Student: The target is a lipocalin-like domain-containing protein from Chitinophagaceae: MKKNITALFLLMSYASMAQVEKNAQTSASNKPVADSALGTWVIDLRPTPGSEPYLKDFKFTKIEGKQFDGEFYGYPFQGGFLNTDWEKIYFAFTTADQSGTYFHSGYIEGNKVFGITLNENRKLVLPWRGEKK

The starting design is a 71-residue minibinder: MISYEEMKAQFEERFKPYEKALRAKLRKELKAEGKSEEEIEKRANDDVEFDYHWGLAEAEAEWEAEKKRRQ

Folding the sequences together gives this model.
Amino acid sequence: MKKNITALFLLMSYASMAQVEKNAQTSASNKPVADSALGTWVIDLRPTPGSEPYLKDFKFTKIEGKQFDGEFYGYPFQGGFLNTDWEKIYFAFTTADQSGTYFHSGYIEGNKVFGITLNENRKLVLPWRGEKK
Amino acid sequence: MISYEEMKAQFEERFKPYEKALRAKLRKELKAEGKSEEEIEKRANDDVEFDYHWGLAEAEAEWEAEKKRRQ
């Protein structure tokens, strides 16, 4: 009896731990997968909601850990940052031209991307959106 | 009051000499940096396209503001 009770307790405890780990694994599997960002996104950089479409490519070309390289508006960049610890892929990166540095940030949700671009010299705050090619 | 189409046509007329000057400036600067002819053309086309979209949006905003003032 005592041996059977101990074995049952261990089996119940083991099964409970396996169920907890399974539930935790299921919750963790709801986090986005970074590699799903790889490839080309078509984004609309129109100045205002009523403006003509202004479509450009946004590329994620390489992802390593929490870093990525890509191309935005025909300008390659390196060392962008990803955060996949939340329910979406969040990203941030910089590009530059003669107007100085552009700071870009946003997120990917499924096949849609949303971002905001800031440039201090242009006094630019540009929201944009797009879809995967 | 001018129409939207007249406003856009006036903007595009002003944009022609601006584009010519912008392309000449970029060509001079990028050539001095050792960029290829292909790179220069791409950068110039991109900058011209950007300035067209923003310039038109500014002209549209002014046209809308004038329309509202005459209301």

Where do they meet?

Tutor: Every structure and binding effect here is inferred by computation, not observed. The binder's second helix supplies most of the contacts. Its Trp54 rests on a hydrophobic patch made of target Pro47, Tyr54, Leu124 and Leu126, helped by binder His53 and Ala57. The backbones of binder Asp46 and Phe50 hydrogen-bond to target Tyr73 and Tyr54, respectively. Binder Lys8 and Glu49 form salt bridges with target Glu52 and Lys56, and binder Asp47 lies near target Asp97.

Student: The first step changes binder Glu29 to Met and Asp47 to Tyr. Is that variant worth pursuing?

Tutor: Yes, it is predicted to bind better. Asp47 puts a negative charge beside target Asp97, whereas the neutral Tyr47 packs against target Asp97, Gln98 and Arg122 and hydrogen-bonds to Ser99 and Arg122. In the binder's first helix, Met29 and Leu26 settle against target Gln98, and binder Asp51 gains a salt bridge to target Arg122. Trading repulsion for packing probably helps, though neither substitution is tested alone. Both enter the parent sequence, the best design so far, on which the next step builds.

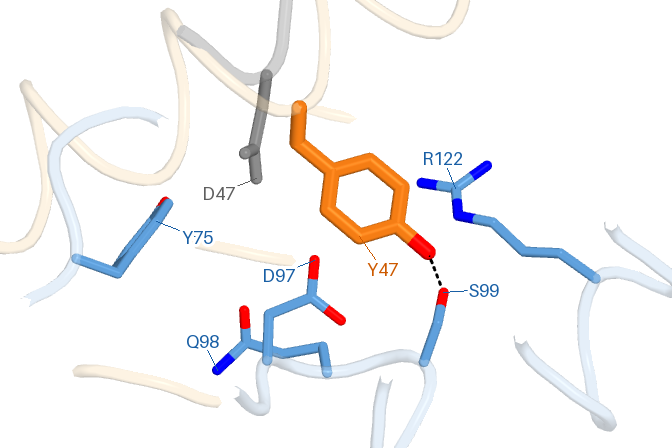
Binder Asp47 to Tyr, with the old side chain gray, the new one orange, and target residues including Asp97, Gln98, Ser99 and Arg122 blue. Each close-up shows one of several predicted models, with close polar atoms joined by dashes; only those that persist from model to model count as bonds in the text.

Student: True or false: Tyr47 to Trp, Glu49 to Ser and His53 to Trp would boost affinity.

Tutor: False; predicted affinity drops sharply, and no reliable bound arrangement emerges. Serine cannot keep Glu49's salt bridge to target Lys56, and two bulky tryptophans may fit poorly, but there are no new contacts to confirm this.

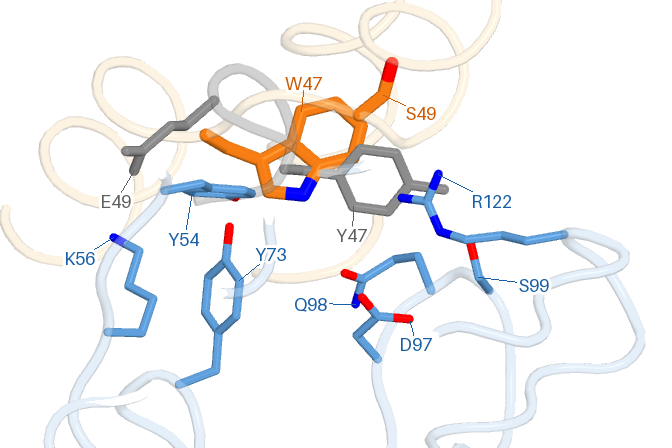
Binder Tyr47 to Trp and Glu49 to Ser, overlaid on the parent's pose near target Tyr54, Lys56, Asp97 and Arg122.

Student: With Pro17 to Val, Met29 to Glu, His53 to Arg and Trp54 to Phe, does the variant bind more tightly than the parent sequence?

Tutor: Yes, more tightly in the model, and all four carry forward. Phe54 reaches the same four target residues as tryptophan with a smaller ring. Arg53 gives up target Pro47, keeps Tyr54 and hydrogen-bonds to the backbone of Pro53. The restored Glu29 hydrogen-bonds to target Gln98. Val17 makes no lasting contact, but losing a proline may steady the first helix. The combined gain comes despite losing binder Lys8's salt bridge and Tyr47's hydrogen bond to target Arg122.

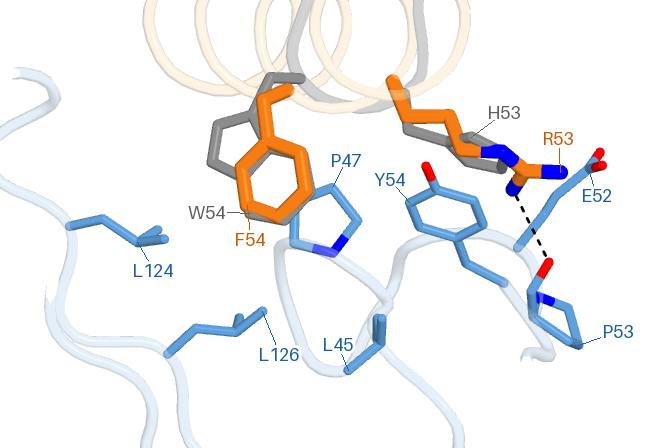
Binder Trp54 to Phe and His53 to Arg, with target Pro47, Pro53, Tyr54, Leu124 and Leu126.

Student: Can a variant with Asp46 to Leu, Tyr47 to Gln and Ala57 to Leu out-bind the parent sequence?

Tutor: No, it is predicted to fall far short. Gln47 hydrogen-bonds to target Tyr75 and Asp97 but lacks the ring's broad packing. Leu46 loses aspartate's hydrogen bond to target Tyr75, and Leu57 only grazes target Pro47, where alanine packs. The new polar contacts apparently cannot repay these losses.

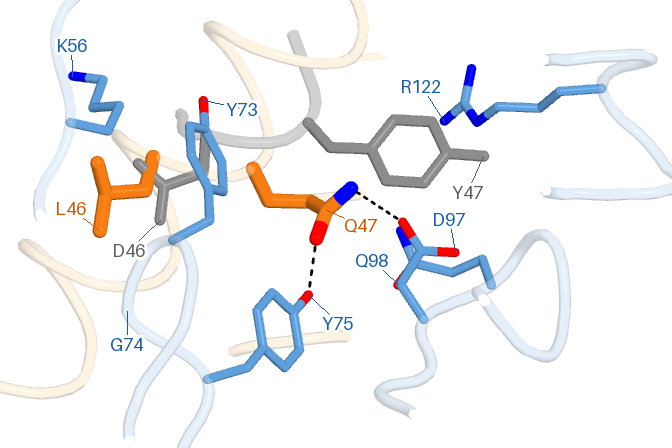
Binder Tyr47 to Gln and Asp46 to Leu, with target Lys56, Tyr73, Tyr75 and Asp97.

Student: Good or bad for binding: Glu29 to Asp with Ala57 to Met?

Tutor: Bad, by the prediction, and the binder sits differently. The shorter Asp29 loses the hydrogen bond to target Gln98, while Met57 leaves target Pro47 and merely brushes Gly74. Binder position 57 may have little room for a long side chain.

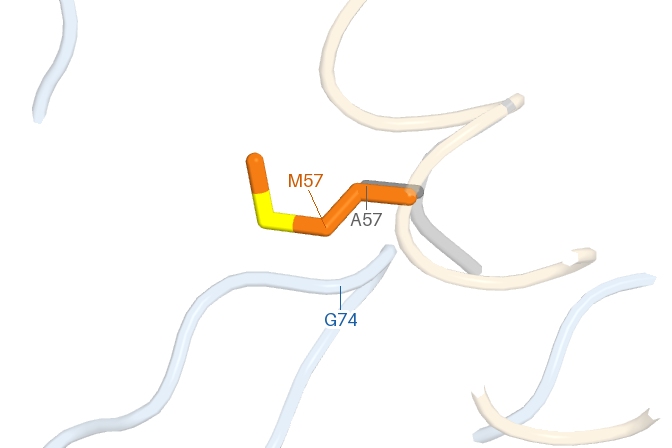
Binder Ala57 to Met near target Gly74, with the old binder overlaid on the new pose.

Student: Should I expect Tyr47 to Met and Arg53 to His to leave binding intact, or change it?

Tutor: Expect a change for the worse. Met47 still lies against target Asp97 and Gln98, but loses Arg122 and has no hydroxyl for Ser99. His53 keeps target Tyr54 but drops the bond to the Pro53 backbone. Either loss could matter.

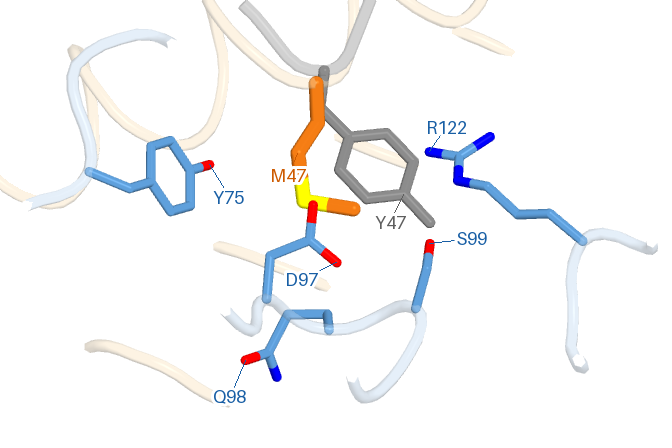
Binder Tyr47 to Met, with target Asp97, Gln98, Ser99 and Arg122.

Student: Is a variant with Asp46 to Tyr, Phe54 to Glu and Ala57 to Gly worth pursuing?

Tutor: No, it is predicted to bind far worse and cannot be placed with confidence. Glu54 would bring a charge to the hydrophobic patch that phenylalanine covers, and glycine tends to loosen a helix. Both are plausible causes, and Tyr46's part is unknown.

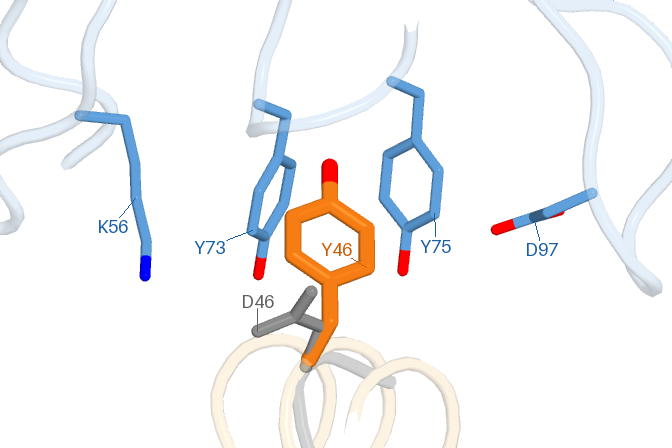
Binder Asp46 to Tyr, overlaid on the parent's pose near target Lys56, Tyr73, Tyr75 and Asp97.

Student: True or false: Ile2 to Pro, Leu30 to Met and Ala44 to Ser would raise affinity.

Tutor: True, computed affinity goes up, and all three join the parent sequence. In the first helix, Leu30 hardly reaches target Gln98, while the longer, flexible Met30 packs against it. Binder positions 2, in a loop, and 44, in the second helix, have no stable contact before or after. Met30 offers the visible explanation, but the others may contribute.

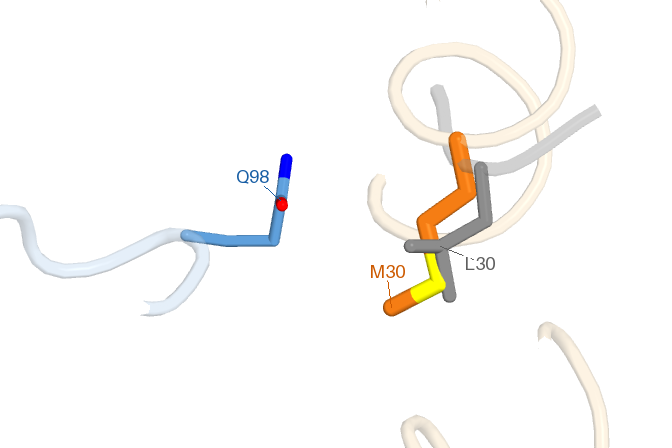
Binder Leu30 to Met beside target Gln98.

Student: Do Glu33 to Leu, Tyr47 to Glu, Phe50 to Tyr and Phe54 to Asn give tighter binding than the parent sequence?

Tutor: No, much weaker in the prediction, with no trustworthy pose. Glu47 would return a negative charge beside target Asp97, and Asn54 would replace a hydrophobic ring with a small polar group. The effects of the other two substitutions cannot be separated out.

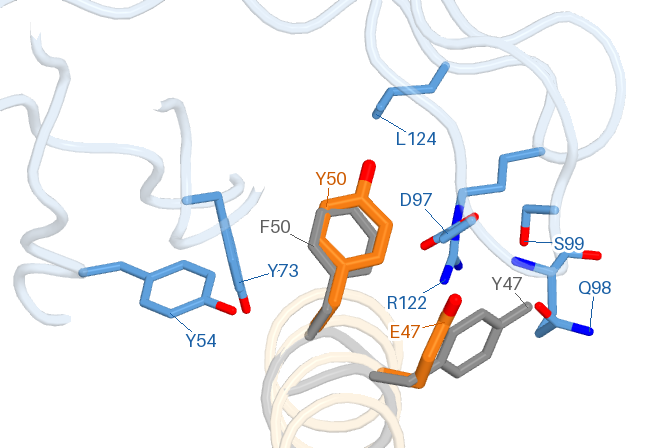
Binder Tyr47 to Glu and Phe50 to Tyr, overlaid on the parent's pose near target Tyr54, Asp97, Arg122 and Leu124.

Student: Can Glu29 to Lys with Phe54 to Ile out-bind the parent sequence?

Tutor: No, its modelled binding falls far short. Of phenylalanine's four target partners, Ile54 keeps only Pro47. Lys29 touches target Gln98 without the hydrogen bond, and binder Glu49's salt bridge and Phe50's backbone bond disappear. Hydrophobicity alone seems insufficient at binder position 54, where a flat ring covers more.

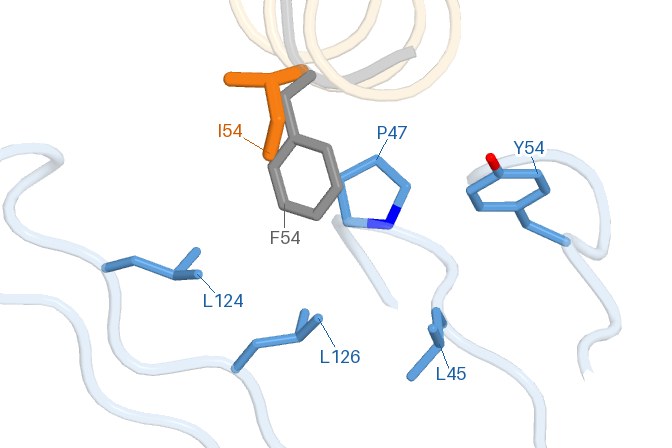
Binder Phe54 to Ile, with target Pro47, Tyr54, Leu124 and Leu126.

Student: Good or bad for binding: Glu29 to Lys, Asp51 to Asn and Phe54 to Met?

Tutor: Very bad, as computed, and no dependable pose remains. Neutral Asn51 cannot keep the salt bridge to target Arg122, and Met54 lacks the ring. Lys29 appears in both this step and the previous one, so it may share the blame.

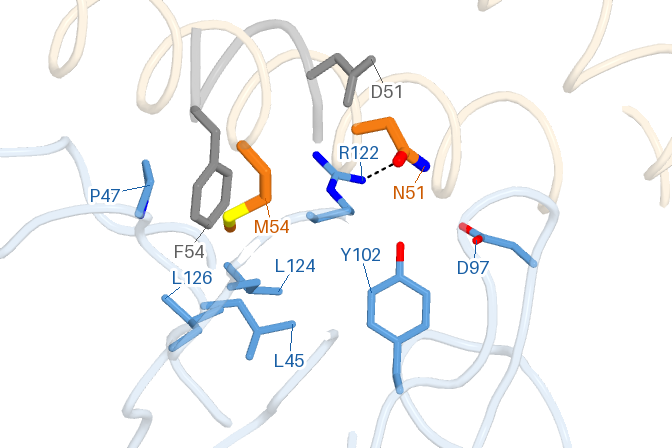
Binder Phe54 to Met and Asp51 to Asn, with target Pro47, Arg122, Leu124 and Leu126.

Student: Would Tyr47 to Glu, Arg53 to Asp and Phe54 to Trp leave binding intact, or change it?

Tutor: They change predicted binding greatly for the worse, leaving the placement uncertain. Tryptophan fits binder position 54 in the starting design, so suspicion falls more on the acids, which remove Tyr47's packing and Arg53's hydrogen bond to the target backbone.

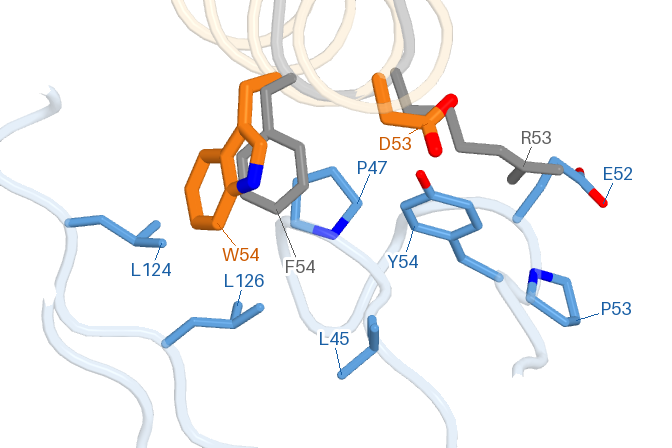
Binder Phe54 to Trp and Arg53 to Asp, overlaid on the parent's pose near target Pro47, Glu52, Pro53 and Tyr54.

Student: Is the combination of Glu33 to Ser, Asp46 to Trp, Tyr47 to Ser and Phe54 to Trp worth pursuing?

Tutor: No, it is expected to bind far worse. Trp54 still covers the hydrophobic patch, and Trp46 spreads from target Tyr73 onto Gly74 and Tyr75. But Ser47 only skims target Gln98, and binder Glu29 loses its hydrogen bond there. Extra packing elsewhere apparently cannot replace the tyrosine.

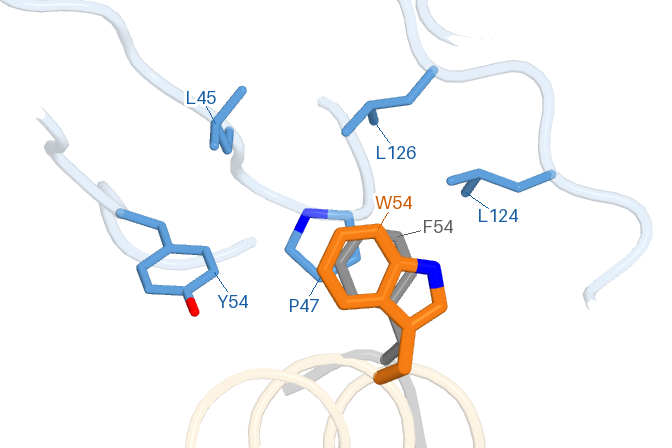
Binder Phe54 to Trp, with target Pro47, Tyr54, Leu124 and Leu126.

Student: True or false: Tyr47 to Trp with Phe54 to Ala would boost affinity.

Tutor: False; modelled affinity falls steeply. Trp47 retains tyrosine's packing partners but not its hydrogen bond to target Ser99. Ala54 scarcely reaches target Pro47. Binder Phe50 picks up packing against target Tyr54 and Leu126, perhaps filling the gap, but loses its backbone bond and its contact with target Arg122.

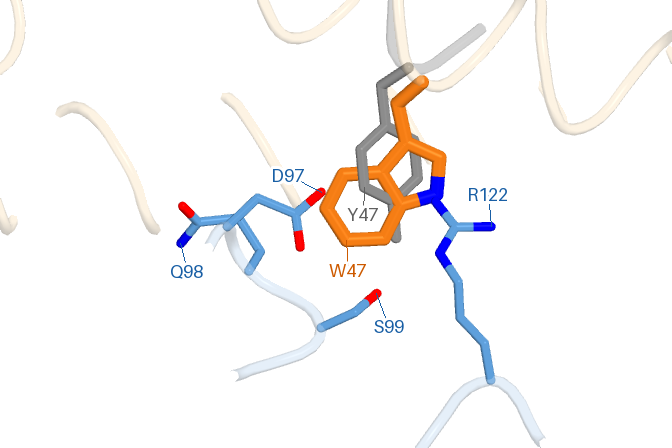
Binder Tyr47 to Trp, with target Asp97, Gln98, Ser99 and Arg122.

Student: With Met30 to Leu, Lys35 to Tyr and Tyr47 to Arg, does the variant bind more tightly than the parent sequence?

Tutor: No, far less tightly by the prediction. Arg47 keeps a hydrogen bond to target Ser99, but loses the ring's packing and puts a positive charge near target Arg122. With both an acid and a base nearby, this spot seems to suit a neutral side chain. Leu30 still contacts target Gln98, and Tyr35, in a loop, has no steady partner.

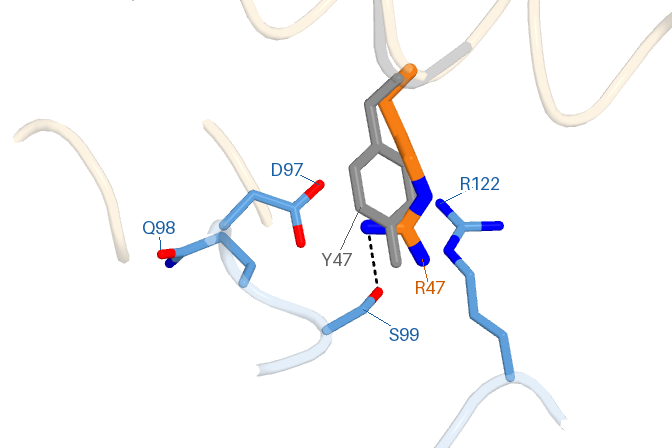
Binder Tyr47 to Arg, with target Asp97, Gln98, Ser99 and Arg122.

Student: Can Met30 to Phe with Asp46 to Asn out-bind the parent sequence?

Tutor: No, it falls short in the model. Phe30 still packs against target Gln98, and Asn46 even adds a hydrogen bond to the backbone of target Tyr73. Binder Glu29 loses its bond to target Gln98, but the contacts do not clearly explain the decline.

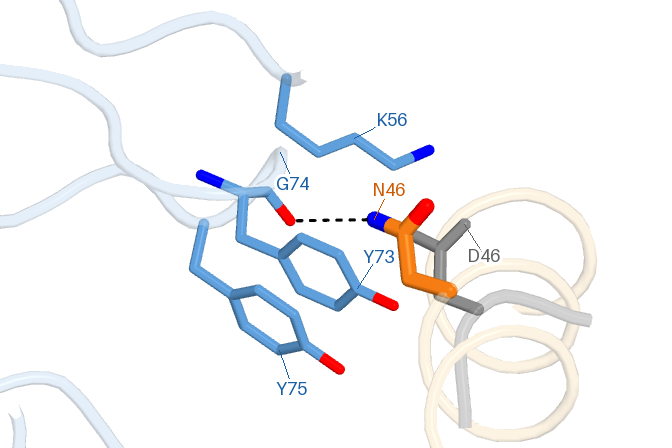
Binder Asp46 to Asn, with target Lys56, Tyr73, Gly74 and Tyr75.

Student: Good or bad for binding: Lys42 to Glu, Glu49 to Pro, Asp51 to Glu and Arg53 to Met?

Tutor: Very bad in the prediction, with no credible pose to inspect. Pro49 removes the charge that pairs with target Lys56 and probably distorts the second helix. Met53 also lacks arginine's means of hydrogen-bonding to target Pro53.

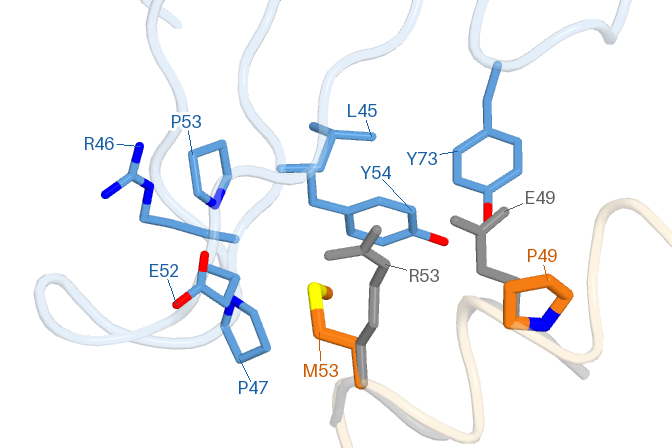
Binder Arg53 to Met and Glu49 to Pro, overlaid on the parent's pose near target Pro47, Pro53, Tyr54 and Tyr73.

Student: Which design is best overall?

Tutor: The one from the eighth step, which has a confident modelled interface and is predicted to bind far better than the start: MPSYEEMKAQFEERFKVYEKALRAKLRKEMKAEGKSEEEIEKRSNDYVEFDYRFGLAEAEAEWEAEKKRRQ

It carries Ile2 to Pro, Pro17 to Val, Leu30 to Met, Ala44 to Ser, Asp47 to Tyr, His53 to Arg and Trp54 to Phe.

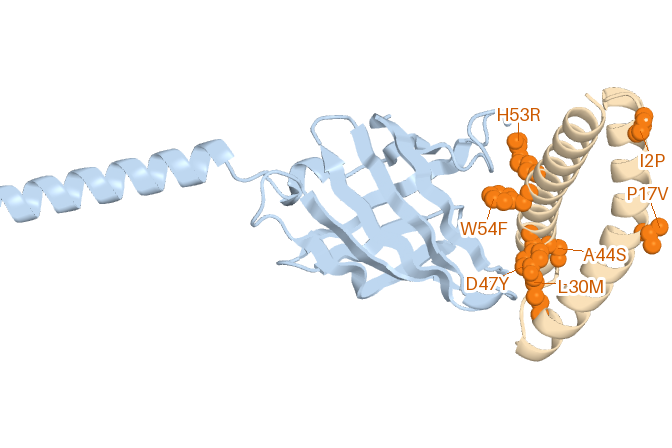
The whole final complex, with the target pale blue, the binder pale orange, and side chains that differ from the start as orange spheres.

Student: So what does this target want from a binder?

Tutor: The predictions favor two aromatic anchors on an unbroken helix. Tyrosine at binder position 47 offers a neutral ring to target Asp97, Gln98 and Arg122 and a hydrogen bond to Ser99. Phenylalanine at binder position 54 covers target Pro47, Tyr54, Leu124 and Leu126, as tryptophan also can.

Around these, they favor binder Glu49 and Asp51 pairing with target Lys56 and Arg122, binder Arg53 bonding to the target backbone, and a small Ala57. Binder Asp46 and Phe50 add packing and backbone hydrogen bonds, while Leu26, Glu29 and Met30 gather around target Gln98.

They disfavor charged or small residues at binder position 47, nonaromatic ones at 54, bulk at 57, and proline within the contact helix. Since every step combines substitutions, these preferences are inferences from patterns across variants.